Target, the Clostridium flagellar protein FlgN: MYLEQLNSIMLEEYSALDELFKSLCEQFNYITKKNVFALDAVREKIENCARSVAKCEVERRKLVNGKSMTALILESDNEVLKENFENIQNLIHKLNLQKDTNEVLIRQGLNYTTQMLNVLNPNRKPRTYNSYGRRK

Starting design, a 68-residue minibinder: MKKDKRNSLLVILLAILMLLLKDWNDDDDDDDKKEKEERLEKVLESLASEEDGDDWEKIEEEAREVLE

Predicted starting complex, target first:
Amino acid sequence: MYLEQLNSIMLEEYSALDELFKSLCEQFNYITKKNVFALDAVREKIENCARSVAKCEVERRKLVNGKSMTALILESDNEVLKENFENIQNLIHKLNLQKDTNEVLIRQGLNYTTQMLNVLNPNRKPRTYNSYGRRK
Amino acid sequence: MKKDKRNSLLVILLAILMLLLKDWNDDDDDDDKKEKEERLEKVLESLASEEDGDDWEKIEEEAREVLE
């Protein structure tokens, strides 16, 4: 009976983590393609996914009541729970790597944008509002 | 595209991931981390209870204080 509750929570956790991971992958793509309009929409999506993960984690912490997940999975002797546990562990590692990758790109993008604005507009507004076009 | 929102998202994601790695990896990293874990739990609970309100900035500030 408690194994059913644990399995249900783990499936919900995996789903929430997977949506967060996919959202971070979307963010990565929009950063590399410099799609600034999509970046704001995906940021909001990531926020919502993070809330979903937090909700799953609060529920999980209440169910396990301080007991380690490794101990619970070992005691269960249940192949389905063990596989779900390993999949969640792997997904968390992928999430962490993707978050770190995106963080690096975001910081590099801020520096690049600042440098490009300085190159394009050392004397004036971006893009030639008062220029007659001797640049590229 | 609000710069402040991007930075606060990264801080909150770091807080969530620190708790996830600890709980699912079952790793005993550091005694000082136990005090940070209690603060991070409050961040987690604040995120979980928020129904899309304007508390995001407050949650981010709590996470920054713990992580820094």

The site is a helical surface of FlgN, where nonpolar residues such as I46, A54, F85, I92 and I106 lie among charged ones, including R43, R51, R60 and R61. The binder's first helix makes most of the contacts, while its second helix and the following loop cover the stretch from target E47 to R61.

All structures here are computed, so every effect on binding is a prediction rather than a measurement. Each mutant is made from and compared with the parent, the best binder so far, and only an improvement replaces that parent.

Is L44F likely to hurt the interaction with the target?

Result: Yes, predicted binding falls sharply. In the second helix, L44 rests against target A54, E57 and V58. With phenylalanine, the binder cannot be placed reliably, so there are no new contacts to interpret. The rigid ring may be too bulky here.

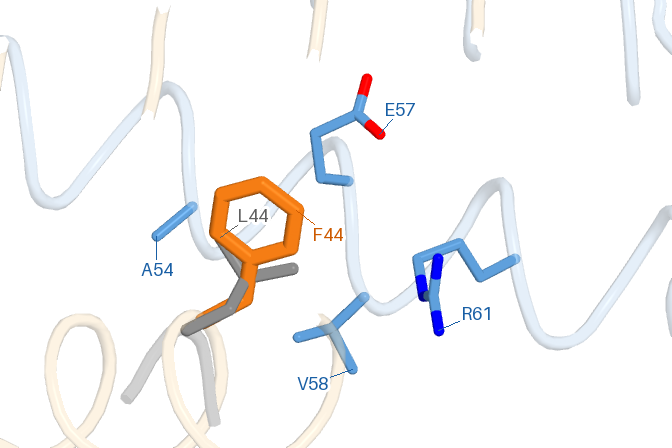
L44F near target A54, E57, V58 and R61, with the old side chain gray, the new one orange and target residues blue. In every panel, a dashed line is a polar contact in that particular model; the text follows the consensus of the predictions, so the two can differ.

Does W56F qualify as an improvement in binding?

Result: It doesn't; predicted binding is about flat. Loop residue W56 touches target E47 and R51, whereas phenylalanine keeps only E47. Binder L47 also gains target A50. The smaller ring appears to be adequate.

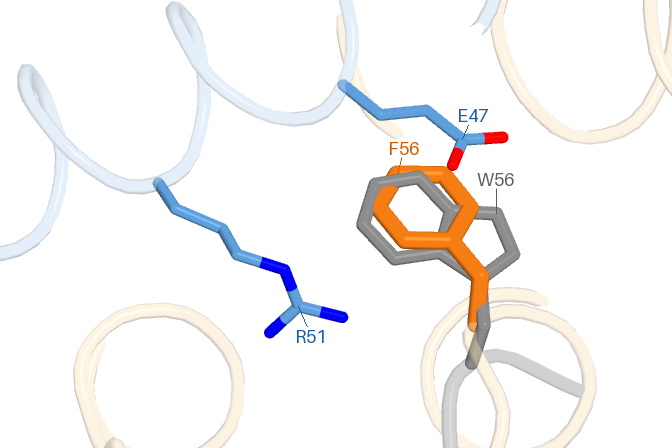
W56F beside target E47 and R51.

Is E50S likely to make the binder stickier?

Result: Yes, it is predicted to be stickier. Loop residue E50 has no steady partner, but serine hydrogen-bonds to target R51, and a backbone hydrogen bond joins the pair too. These bonds plausibly outweigh the packing lost by binder I16 and W56. E50S is carried forward.

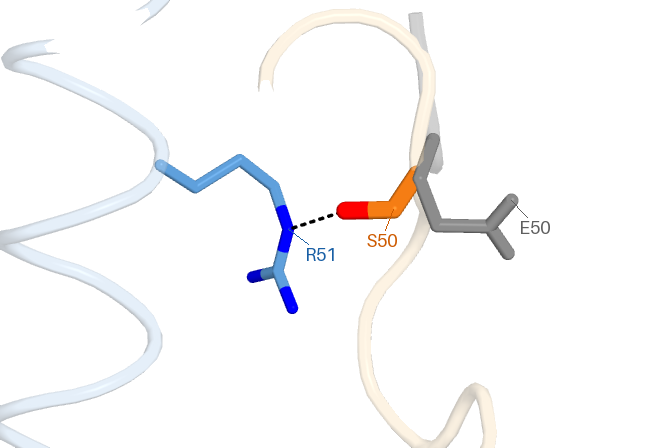
E50S beside target R51.

Would N25Y/D52Y hurt the interaction?

Result: Yes, modelled binding weakens. In the first helix, N25 hydrogen-bonds to target H93; tyrosine instead lies against target Q89 and I92 and bonds to the Q89 backbone. In the loop, D52Y removes a salt bridge to target R51. The binder shifts, and either mutation could be responsible.

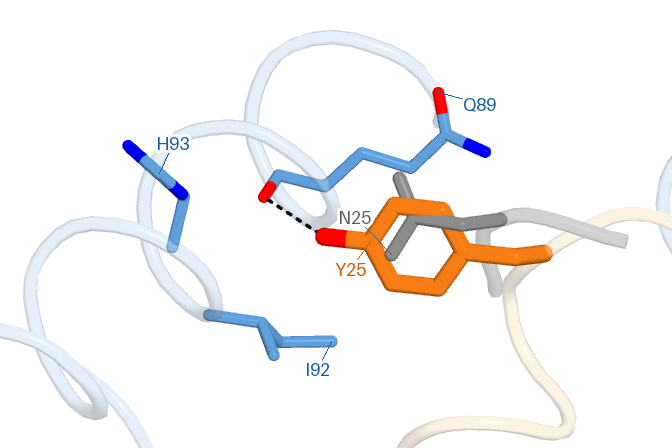
N25Y with target Q89, I92 and H93.

If only better binding counts, does N7L/W24F qualify?

Result: It qualifies; predicted binding goes up. Early in the first helix, N7 only grazes the target, while leucine packs against target I106, R107 and L110. Farther along, F24 gives up tryptophan's hydrogen bond to target E57 and its contacts with M10, E13 and M69, but keeps R60, F85, I88, I92 and the backbone bond to Q89. The added nonpolar packing may explain the gain, though neither mutation is tested alone. Both join the parent.

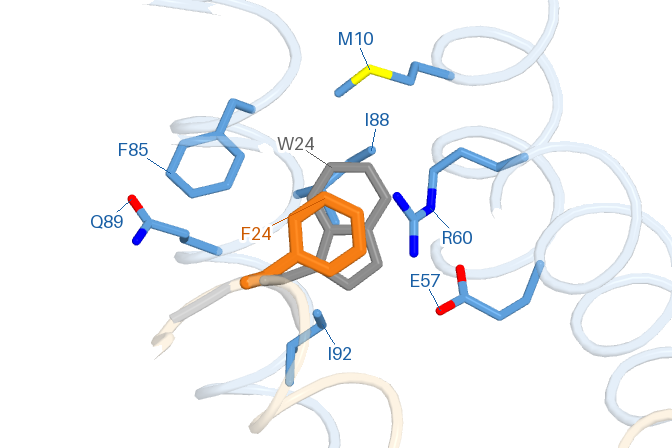
W24F among target M10, E57, R60, F85, I88, Q89 and I92.

Should R6V/L20V make the binder stickier?

Result: No, it is predicted to be far less sticky. Both first-helix side chains get shorter. V6 keeps target R43 but loses I106, and V20 loses target I92 and scarcely reaches E57. The binder shifts, perhaps because valine lacks the reach or suits a helix less well.

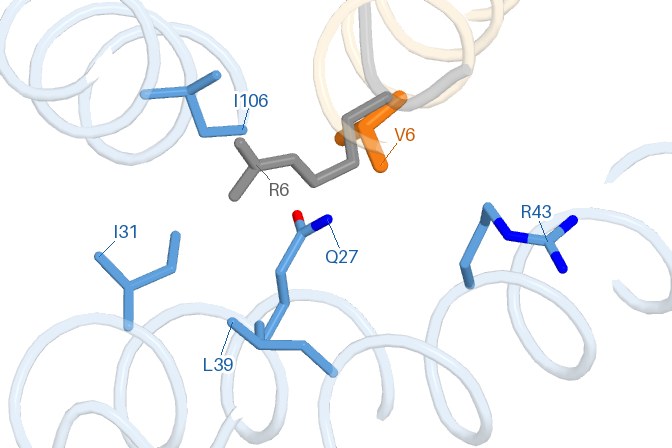
R6V with target Q27, I31, L39, R43 and I106.

Is E51K likely to harm the interaction?

Result: No, predicted binding stays about the same. Glutamate and lysine at this loop position both merely brush target R51, which may be why reversing the charge matters so little.

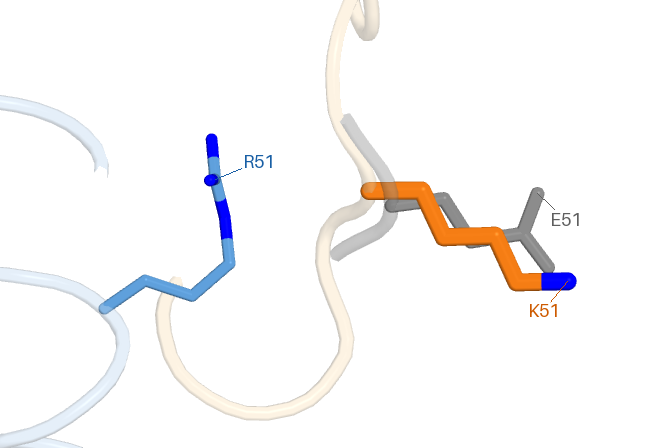
E51K near target R51.

Does N25L earn a place by improving binding?

Result: It doesn't; computed binding drops steeply. In this parent, N25 hydrogen-bonds to target Q89. Leucine's side chain cannot do so and settles against target I92 and H93 as the binder moves. A small polar residue seems to suit this position better.

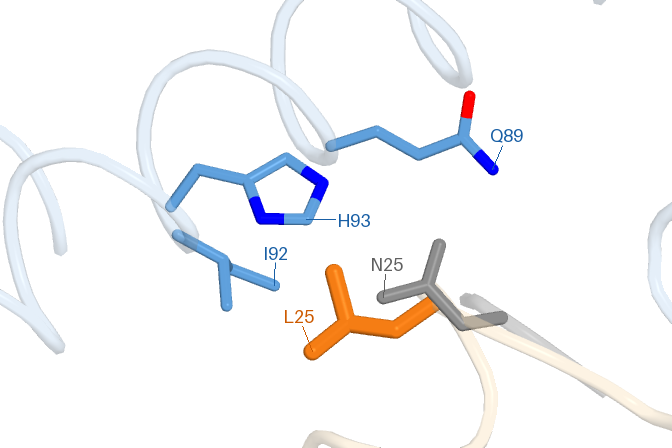
N25L with target Q89, I92 and H93.

Is the binder likely to be stickier with L9K?

Result: No, it is expected to be much less sticky. In the first helix, L9 packs against target I46 and E47. Lysine finds no lasting contact, despite the negative charge on E47, and the binder shifts. Nonpolar packing is probably what this position supplies.

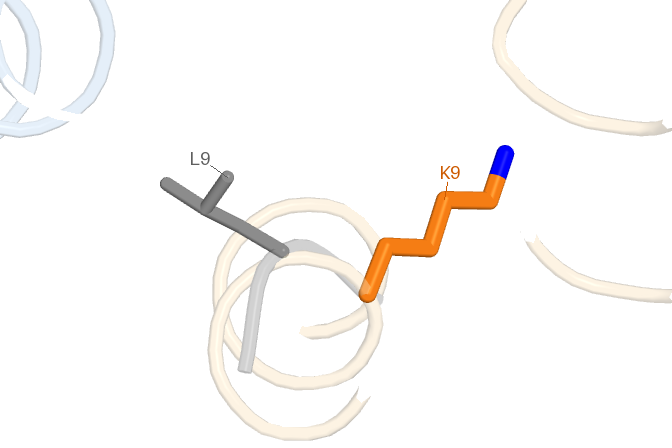
L9K, with the old binder laid onto the new pose and no target residue close enough to draw.

Could L44M/L47I hurt the interaction?

Result: No, it is predicted to help. Both second-helix positions stay on target A54, and M44 keeps target E57 but loses V58. Elsewhere, binder L9 gains target R43. These contacts do not clearly explain the improvement or single out either mutation. Both are carried forward.

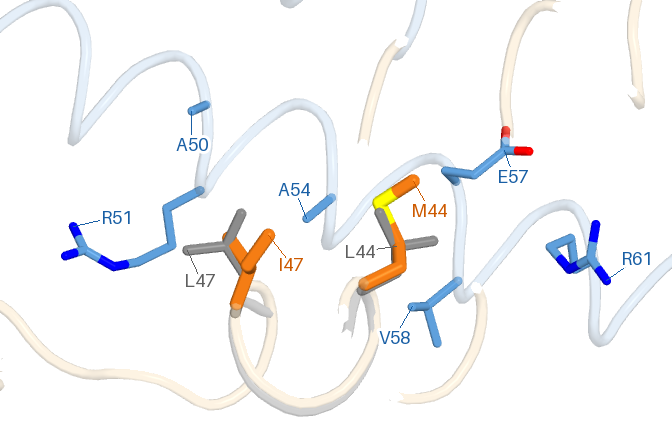
L44M/L47I with target A50, R51, A54, E57, V58 and R61.

Does N25I/A48V count as a gain in binding?

Result: It doesn't; predicted binding is far weaker. N25 now only skims target Q89 and H93, whereas isoleucine leans on target I92, and the binder shifts. In the second helix, V48 meets target A54 and K55 just as alanine does. The resemblance to N25L points toward position 25, although A48V may contribute.

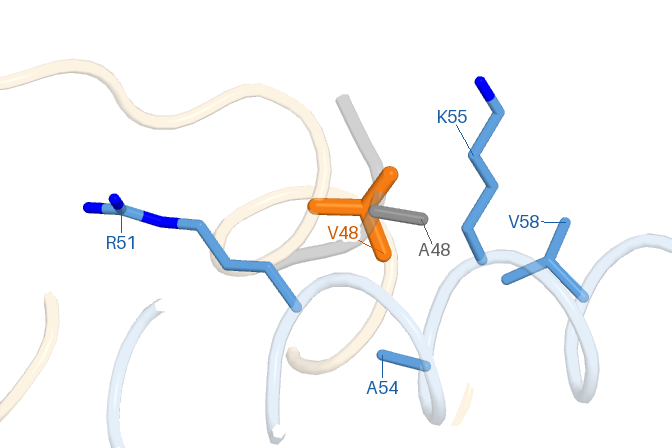
A48V with target R51, A54, K55 and V58.

Would M44A/I47V make the binder stickier?

Result: No, the modelled binder is far less sticky. Alanine loses methionine's packing against target A54 and E57, leaving only glancing contacts. Binder position 47 moves from target A54 to R51 as the pose changes. Together, the smaller side chains may leave the second helix poorly supported.

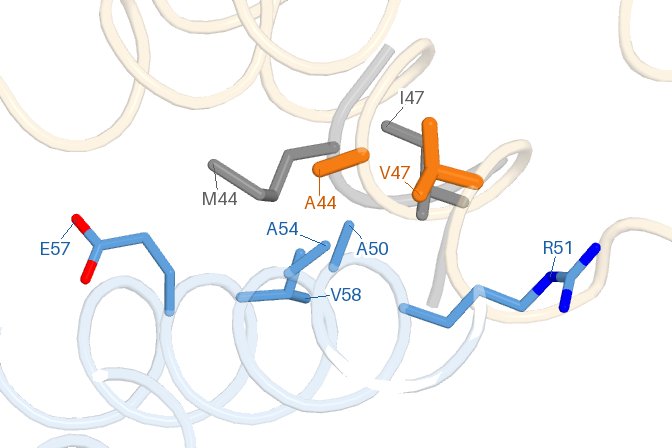
M44A/I47V with target A50, R51, A54, E57 and V58.

Is R6Y/A48V likely to hurt binding?

Result: Yes, predicted binding declines. Y6 keeps target R43 and I106 and adds L39, while V48 retains alanine's partners. Elsewhere, binder L13 loses target K99 and binder M44 loses target E57, but other contacts form, so the cause is unclear.

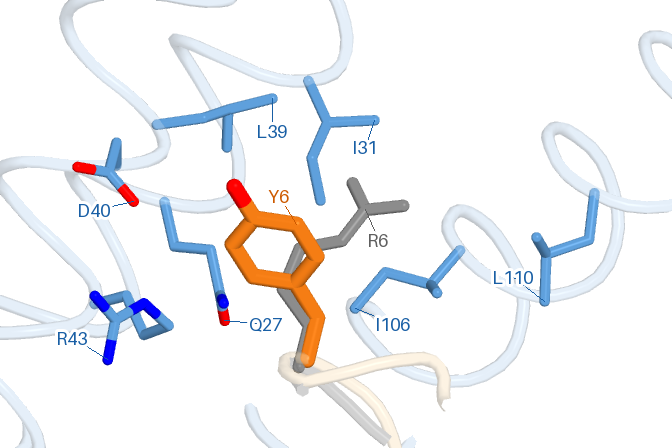
R6Y with nearby target residues, including L39, R43 and I106.

Does I47V alone qualify as an improvement?

Result: It doesn't; computed binding is roughly level. Valine sits on target A54 as isoleucine does. This tolerance suggests that the large loss with M44A/I47V stems mainly from M44A, or from the combination.

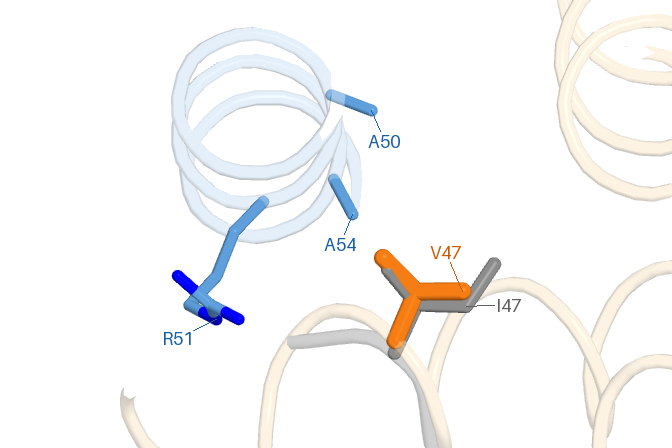
I47V with target A50, R51 and A54.

Is L14N/I47V likely to give a stickier binder?

Result: No, the prediction is essentially unchanged. In the first helix, L14 hardly reaches target K99, while asparagine packs against it and forms a hydrogen bond. V47 again keeps target A54. The new bond may only repay the cost of taking polar groups out of water.

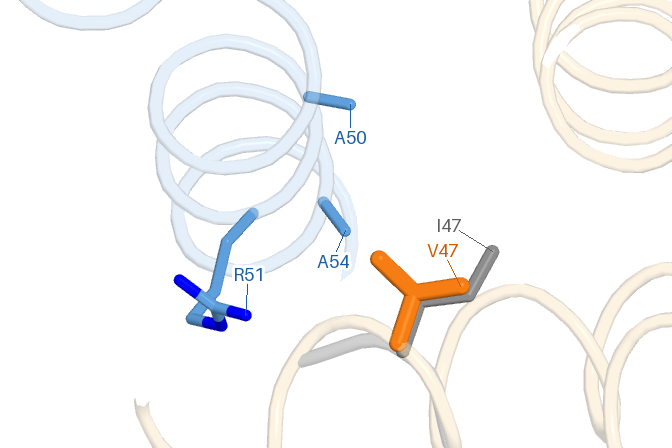
I47V, from L14N/I47V, with target A50, R51 and A54.

Would L21S/D52S weaken the interaction?

Result: No, it is expected to stay much the same. In the first helix, L21S reduces packing against target I92 to a light touch. Loop position 52 only brushes the target before and after. Neither original side chain seems essential in this parent.

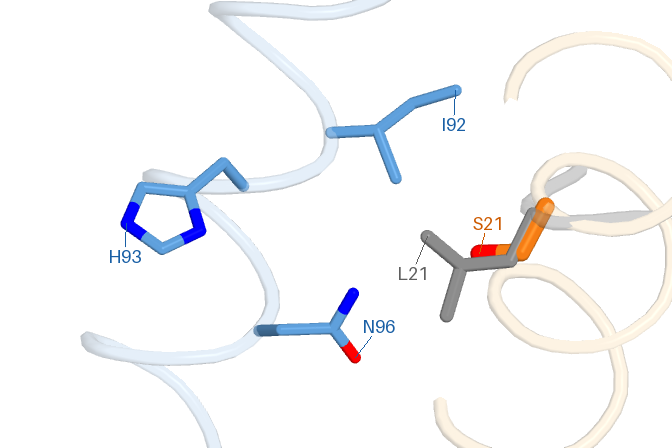
L21S with target I92, H93 and N96.

Does L17P/L19F make the cut for improved binding?

Result: It doesn't; predicted binding falls a long way. L17 lies against target L95, N96 and K99, and proline trades these for I92. F19 keeps target R61 and adds E57. Proline lacks the backbone NH needed in the middle of the first helix, making it the likelier cause, though it is not tested alone.

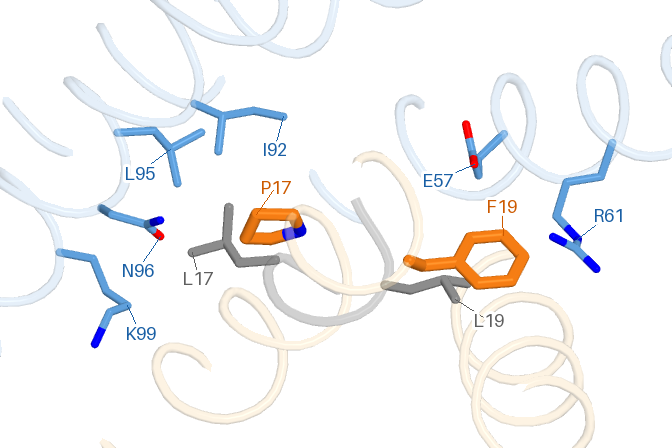
L17P/L19F with target E57, R61, I92, L95, N96 and K99.

The best design carries N7L/W24F/L44M/L47I/E50S and is predicted to bind far better than the start, with a confidently modelled interface.

Final sequence: MKKDKRLSLLVILLAILMLLLKDFNDDDDDDDKKEKEERLEKVMESIASSEDGDDWEKIEEEAREVLE

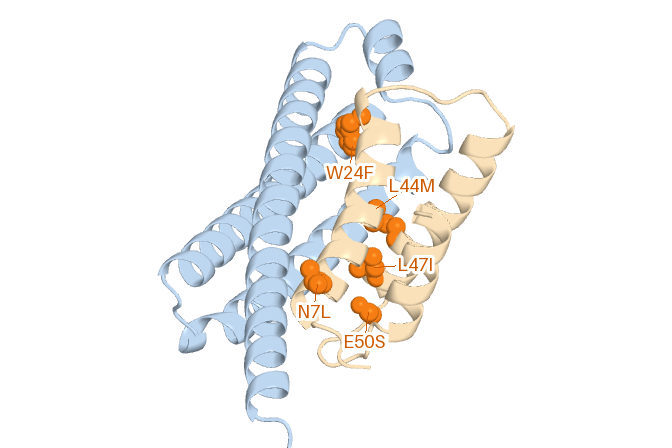
The final complex, with the target pale blue, the binder pale orange and side chains that differ from the start as orange spheres.

Against FlgN, the predictions favor an unbroken first helix with a nonpolar face: binder L7, L9, L10, L13, I16, L17 and L20, plus an aromatic ring at 24 against target F85, I88 and I92. On the second helix, they favor methionine or leucine at 44 and an aliphatic residue such as isoleucine or valine at 47, packed with A48 around target A54. Polar residues meet the target's arginines. Binder S50 hydrogen-bonds to R51, while binder D23, E37 and E41, untested by mutation, form salt bridges with R61 and, for D23, R60.

The tested changes at binder positions 14, 21, 51 and 56 make little predicted difference. The predictions argue against lysine at 9, phenylalanine at 44 and replacing N25 with a hydrophobic residue. On the less certain evidence of paired mutations, they also disfavor proline at 17, alanine at 44, valine at 20 or 48, and replacing R6.